The surface to keep in mind is a strand near the C-terminus of a bacterial DUF5615 domain-containing protein, together with the loops at either end. An 81-residue minibinder covered it, laying a strand of its own alongside. Everything I say here about structure and binding comes from computed predictions, and none of it was measured.

Here is the target: MKLLLEMNLSPEWGPVLATVGWQAIHWSTVGKATAADTEIMAWAKASGYIVFTNDLDFGALLHATGAHAPSVIQIRGEDIRTASAGMVVISALQAALQDLAAGALVTIDPRKMRISMLPLRPTSL

And here is the starting binder: NDEETIKVVRASTLMLMLEDYGIPPSKFVIIFKSAKEAIVITKKGNIFDVSVKNGVLTIEFENEKLFYIITKEEWEEILNQ

Here is the predicted structure of the unmutated complex.
């Protein structure tokens, strides 16, 4: 599984994800730090990467565009350091592995995880 | 009354979890199937499947799954509604 770490995440996530066999690259090795979120999403889709972010804007883009890819992992919370969130993130990714491969938005909070299959939709009533 | 009695409840913990699905607080009914499974029915008729296994509460609706780590106290609050 190939993960793209966006600019707001520490490159130290790479080694943590590697312990479970996932390849991760940081956006700083790919493009400009000032790249728009849409550019990052387009590159990730074309290159077969899952976007790993702490920014809600990527999920909002999936919602607004109705896209089927790329999959996005959003980590939220006050402490997103690898020492604090690493085990939660690894457990969440293992549980959502097939969903992420098929196209999903996975949101990870300290005590919860939400998996929404792409394309995102308003809740049916 | 038996366990099939429908209760209208204001479970604060469950209301917070359901807000992720956009359900207004105090506008749902919980039907318990067992100590570990329930159905939540909204005023608009939406049905959410709720279950607990190994300290994890799962809520499922349409194309979404929500997994929530809960304490024994939080689950007991839900059961006692």
């Amino acid at each position: 599984m190939k993960l793209l770490l966006e600019m707001n995440l520490s490159p130290e996530w790479g080694p943590v994800l590697a312990t479970v066999g996932w390849q991760a690259i940081h956006w700083s090795t790919v493009g400009k730090a000032t790249a728009a979120d849409t550019e990052i999403m387009a590159w990730a889709k074309a290159s077969g990467y899952i976007v790993f972010t702490n920014d809600l804007d990527f999920g909002a883009l999936l919602h607004a565009t109705g896209a089927h890819a790329p999959s996005v992992i959003q980590i939220r919370g006050e402490d997103i350091r690898t020492a604090s969130a690493g085990m939660v993130v690894i457990s969440a990714l293992q549980a959502a592995l097939q969903d992420l491969a098929a196209g999903a938005l996975v949101t990870i909070d300290p005590r919860k995880m939400r998996i929404s299959m792409l394309p995102l939709r308003p809740t049916s009533l | 009354n038996d366990e099939e009695t429908i209760k209208v409840v204001r479970a604060s913990t469950l209301m917070l979890m359901l807000e992720d699905y956009g359900i207004p607080p105090s506008k749902f009914v919980i039907i318990f199937k067992s100590a570990k499974e329930a159905i939540v029915i909204t005023k608009k008729g939406n049905i959410f499947d709720v279950s607990v296994k190994n300290g994890v509460l799962t809520i499922e609706f349409e194309n979404e799954k929500l997994f929530y780590i809960i304490t024994k106290e939080e689950w007991e609050e839900i059961l006692n509604q």

At the outset, binder residues N63, K65, F67 and I69 paired backbone to backbone with target residues M117, I115, M113 and R111. Around that seam, the binder's D20, E64 and E74 formed salt bridges with the target's K112, R114 and R111. Each step made a swap in the best design so far, which I'll call the reference.

We began with E62H, in a binder loop where the glutamate only grazed target P122 and S124. Predicted affinity was lower. The variant had no reliable pose, so I can only suggest that the acidic side chain mattered more than its faint contacts implied.

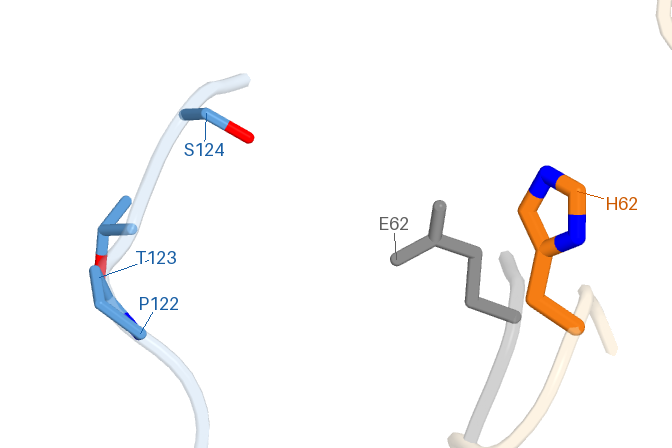
E62H near target P122, T123 and S124, with the old side chain in gray, the new one in orange and target residues in blue. In every panel, a dashed line is a polar contact in that particular model; some don't hold up in repeat predictions, and the text doesn't count them.

E62T replaced the same lightly touching glutamate with a small, branched, polar residue. It came out behind in the prediction, again without a trustworthy placement. Perhaps neither replacement could supply glutamate's combination of reach and charge.

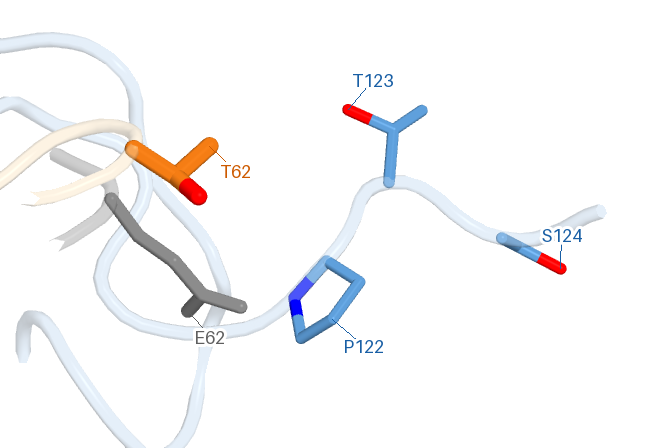
E62T with target P122, T123 and S124.

Next came K65L, on the binder's pairing strand, where the lysine's backbone hydrogen-bonded to that of target I115. The prediction put it behind, and its pose was uncertain. Leucine can make the same backbone bond, so the cost probably came from exchanging a charged side chain for a greasy one.

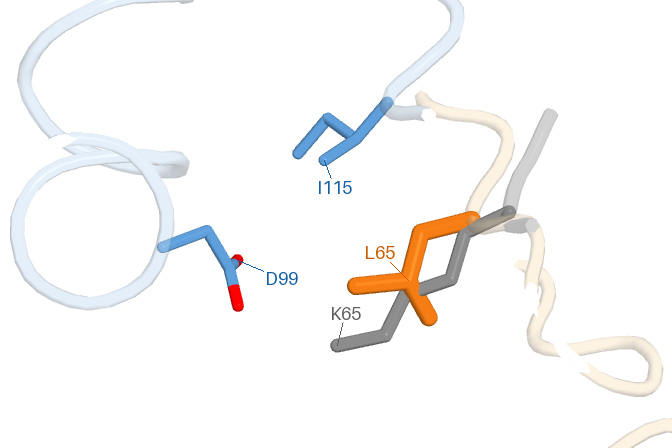
K65L with target D99 and I115.

One position along, L66M changed a leucine that rested against target K112 and R114. Predicted affinity was about level, and the reference kept its leucine. Methionine touched only R114, while binder Y21 and F48 picked up contact with target L125. Those losses and gains may have cancelled.

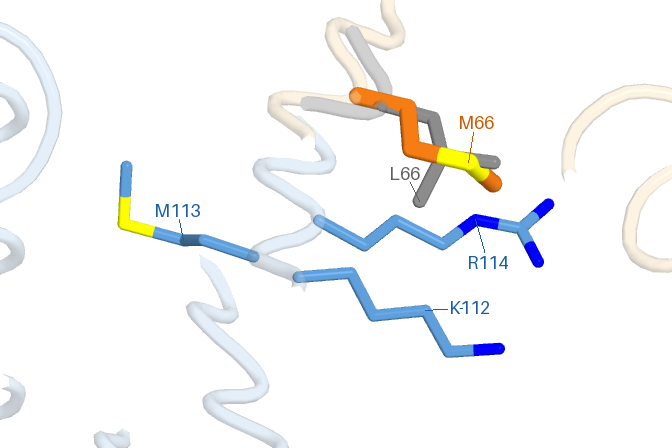
L66M beside target K112, M113 and R114.

L66P put proline in place of that same leucine, against target K112 and R114. This time predicted affinity was lower, and no dependable pose emerged. Proline lacks an amide hydrogen and constrains the backbone, which plausibly disturbed the strand.

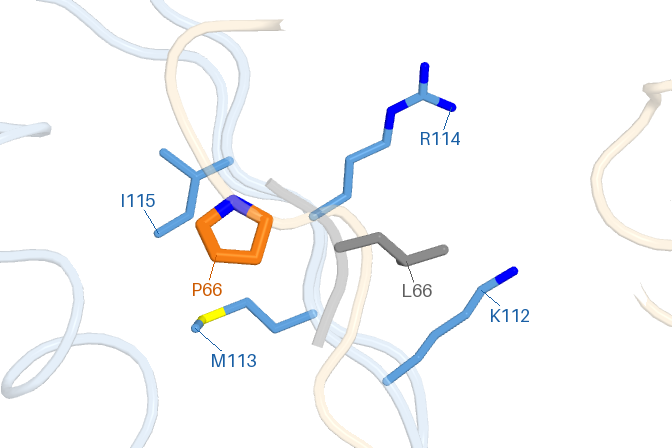
L66P laid onto the earlier design's pose, with target K112, M113, R114 and I115.

With E64S, we turned to the glutamate that formed a salt bridge with target R114 and both touched and hydrogen-bonded to S116. The variant came out behind in the prediction. It could not be placed with confidence, but a short, neutral serine would be unable to keep that salt bridge.

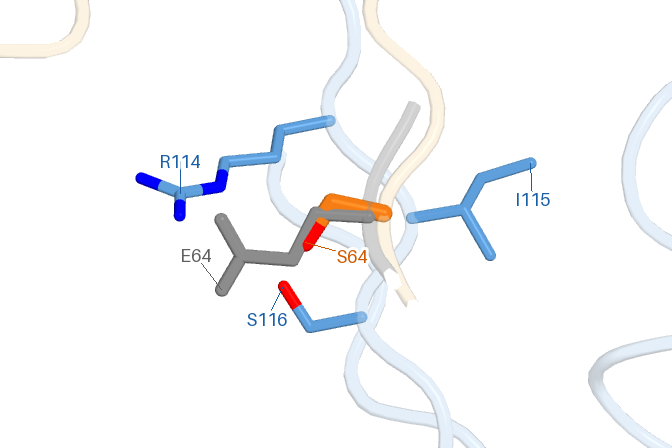
E64S with target R114, I115 and S116.

N63Y changed the loop residue just before the binder's pairing strand, an asparagine hydrogen-bonded to the backbone of target M117. Predicted affinity was higher, and this became the reference. Tyrosine kept the backbone pairing and leaned against target R121, while binder F48 gained contact with target L125. The ring probably helped by offering a broad surface to the long arginine side chain.

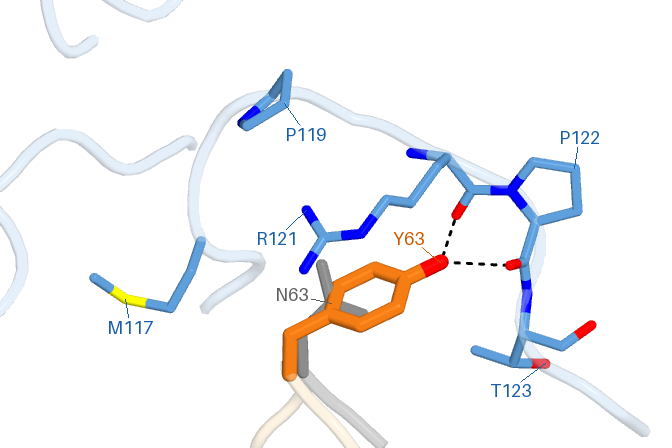
N63Y among target M117, P119, R121, P122 and T123.

In another binder loop, I23V trimmed an isoleucine that lay against L125, the target's terminal residue. It came out ahead in the prediction, so the reference now carried N63Y+I23V. Valine still touched L125, and binder E62 now settled against target S124. The smaller side chain may have let the target's tail sit more comfortably.

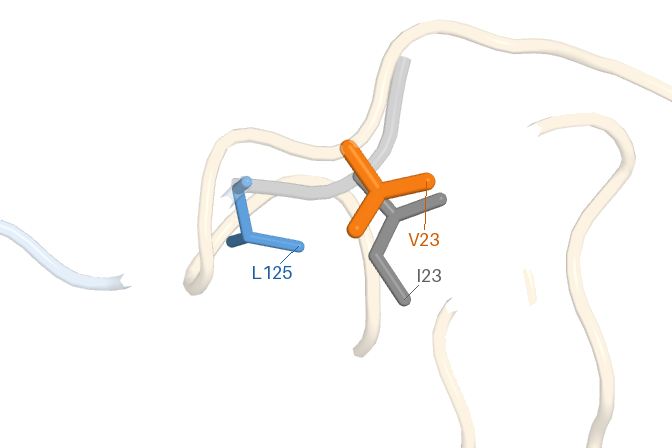
I23V next to target L125.

L66D brought a negative charge to the binder leucine that, in this reference, lay against target R114. Predicted affinity was far lower, with no reliable pose. An acid beside an arginine might sound attractive, but aspartate is a poor strand former and offers little nonpolar surface. Taken with methionine and proline, it suggested a need for a hydrophobic residue comfortable in a strand.

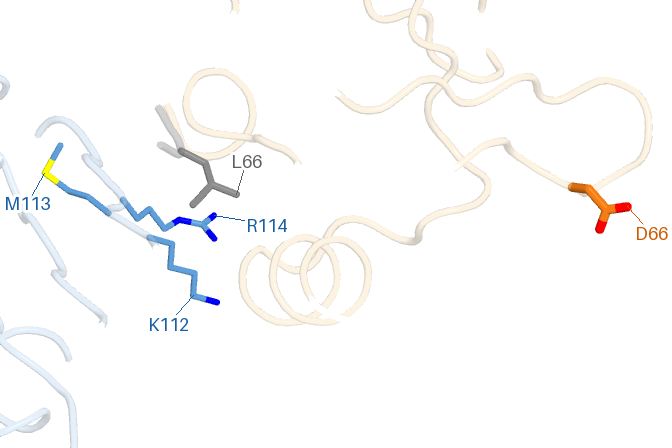
L66D laid onto the earlier design's pose, with target K112, M113 and R114.

E64Q kept the shape of the glutamate that engaged target R114 and S116, while removing its charge. The prediction placed it behind the reference. Glutamine still touched S116 but no longer hydrogen-bonded to it, and the salt bridge with R114 became an ordinary hydrogen bond. Together with the serine result, that pointed to the charge itself as important.

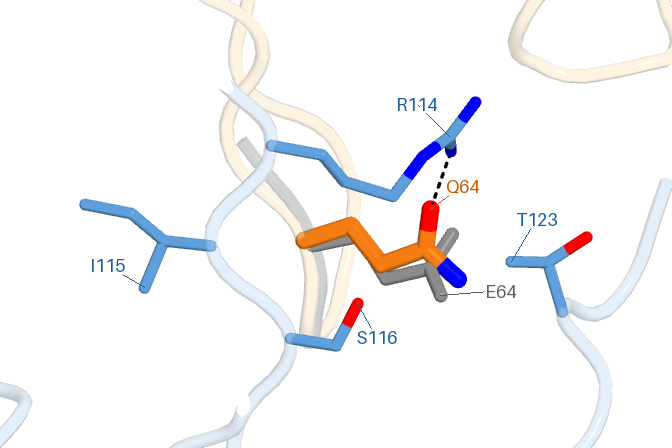
E64Q with target R114, I115, S116 and T123.

Y63G removed the side chain that leaned on target R121, at the position whose backbone paired with M117. It came out far behind in the prediction, and its placement was uncertain. Glycine presumably gave up the ring's packing and also loosened the loop leading into the strand.

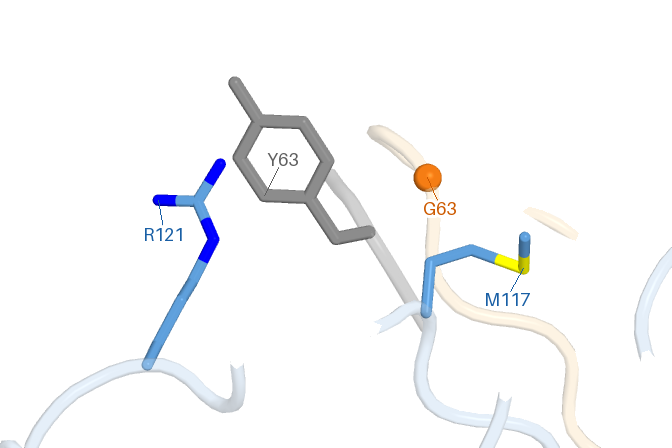
Y63G with target M117 and R121.

V23M put a longer, flexible side chain where the binder's valine met target L125. Predicted affinity was lower. Methionine still reached L125, but binder F61 and E62 lost touch with target T123, and E62 lost its hydrogen bond to the S124 backbone. With valine ahead of both isoleucine and methionine, extra bulk here seemed to displace the tail.

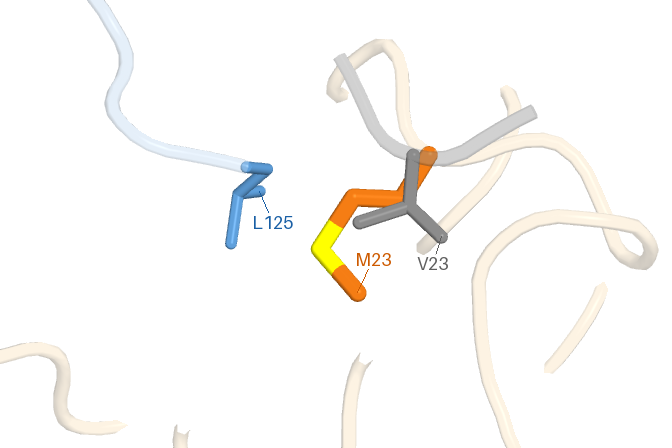
V23M next to target L125.

Next door, G22A added a methyl group to a loop glycine that only brushed target L125. This swap came out behind in the prediction. Alanine made no lasting contact with the target, and binder D20 gained packing against target K112. Those contacts did not explain the result, though the loop may have needed glycine's backbone freedom.

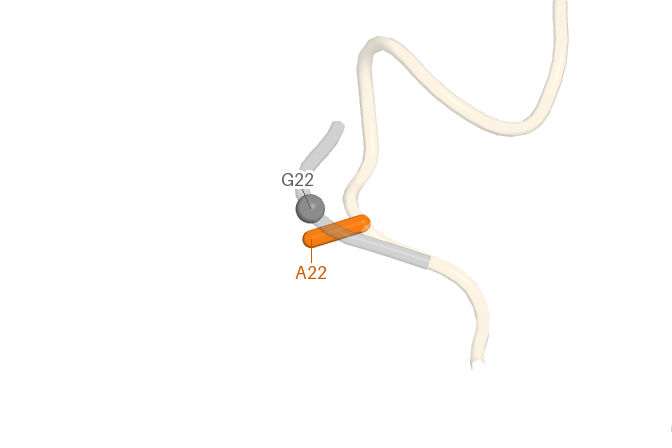
G22A, with no target residue close enough to be drawn.

E62S revisited the binder's loop glutamate, which by now lay against target T123 and S124 and hydrogen-bonded to both the backbone and side chain of S124. Predicted affinity was far lower. There was no dependable pose to inspect, but serine was probably too short to hold the tail in the same way, and like histidine and threonine it lacked the negative charge.

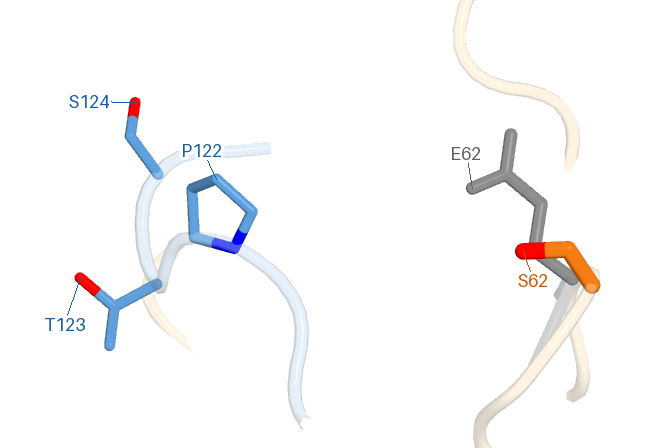
E62S with target P122, T123 and S124.

N46L, on the binder's third strand, exchanged an asparagine touching target L125 for a hydrophobic residue. It fell behind in the prediction. Leucine touched L125 too, so the contacts offered no clear reason.

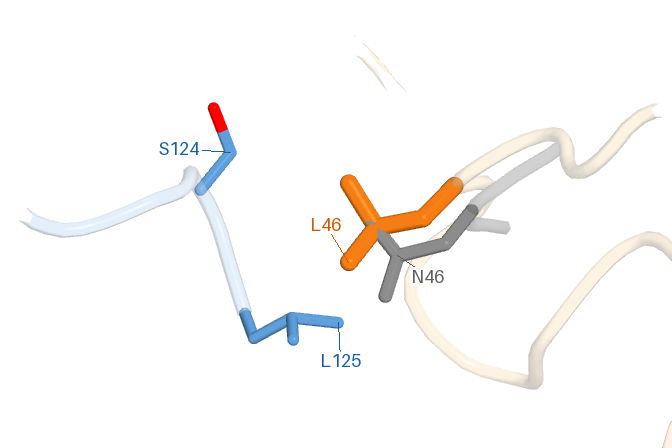
N46L with target S124 and L125.

I70W placed a large aromatic residue in the loop after the binder's pairing strand, where isoleucine scarcely reached target R111. Predicted affinity was far higher, and the swap joined the reference. Yet tryptophan, too, only skimmed R111. Elsewhere, binder Y21 gained packing on target R114, binder N46 and Y68 gained hydrogen bonds to target S124 and R111 respectively, and binder D20 lost its backbone hydrogen bond to R114. The benefit may have been indirect, through a change in how the binder sat.

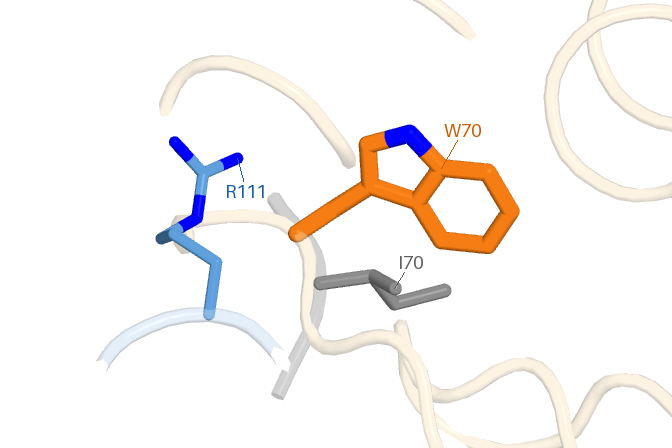
I70W near target R111, with the old binder laid onto the new pose.

The best design overall therefore carried N63Y+I23V+I70W. Its predicted affinity was far higher than that of the starting binder, and its interface was modelled with confidence.

Here is its sequence: NDEETIKVVRASTLMLMLEDYGVPPSKFVIIFKSAKEAIVITKKGNIFDVSVKNGVLTIEFEYEKLFYIWTKEEWEEILNQ

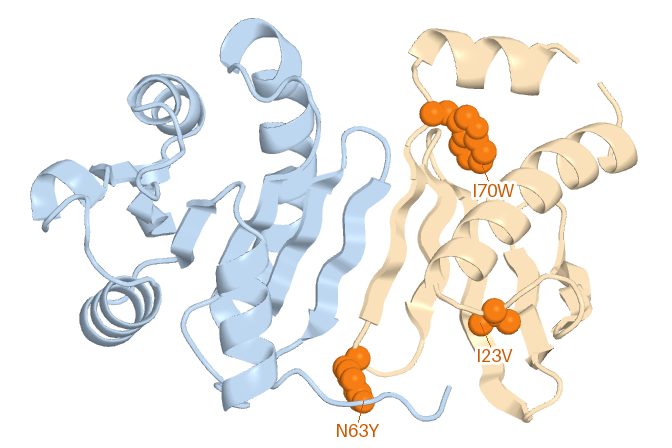
The whole final complex, with the target in pale blue, the binder in pale orange and side chains that differ from the start as orange spheres.

So what did this target want from a binder? The predictions favored a backbone paired along target R111 to M117, through binder positions 63, 65, 67 and 69, with complementary charges around it. Binder D20, E64 and E74 met the target's basic side chains, and at 64 even glutamine fell short. Lysine was preferred to leucine at 65, and in the final complex it reached target D99. Position 66 suited leucine or methionine, while binder F67 rested on target M113 and I115.

Toward the target's tail, the predictions favored tyrosine at binder position 63 against R121, glutamate at 62 to hydrogen-bond with S124, and a compact valine at 23, which joined binder Y21, F48 and F61 around target L125. They also favored keeping G22 and N46 in the binder, and placing tryptophan at 70 despite its slight direct contact. The things to avoid, on this computed evidence, were removing the charges at 62, 64 or 65, putting proline or aspartate at 66 or glycine at 63, and adding bulk at 22 or 23.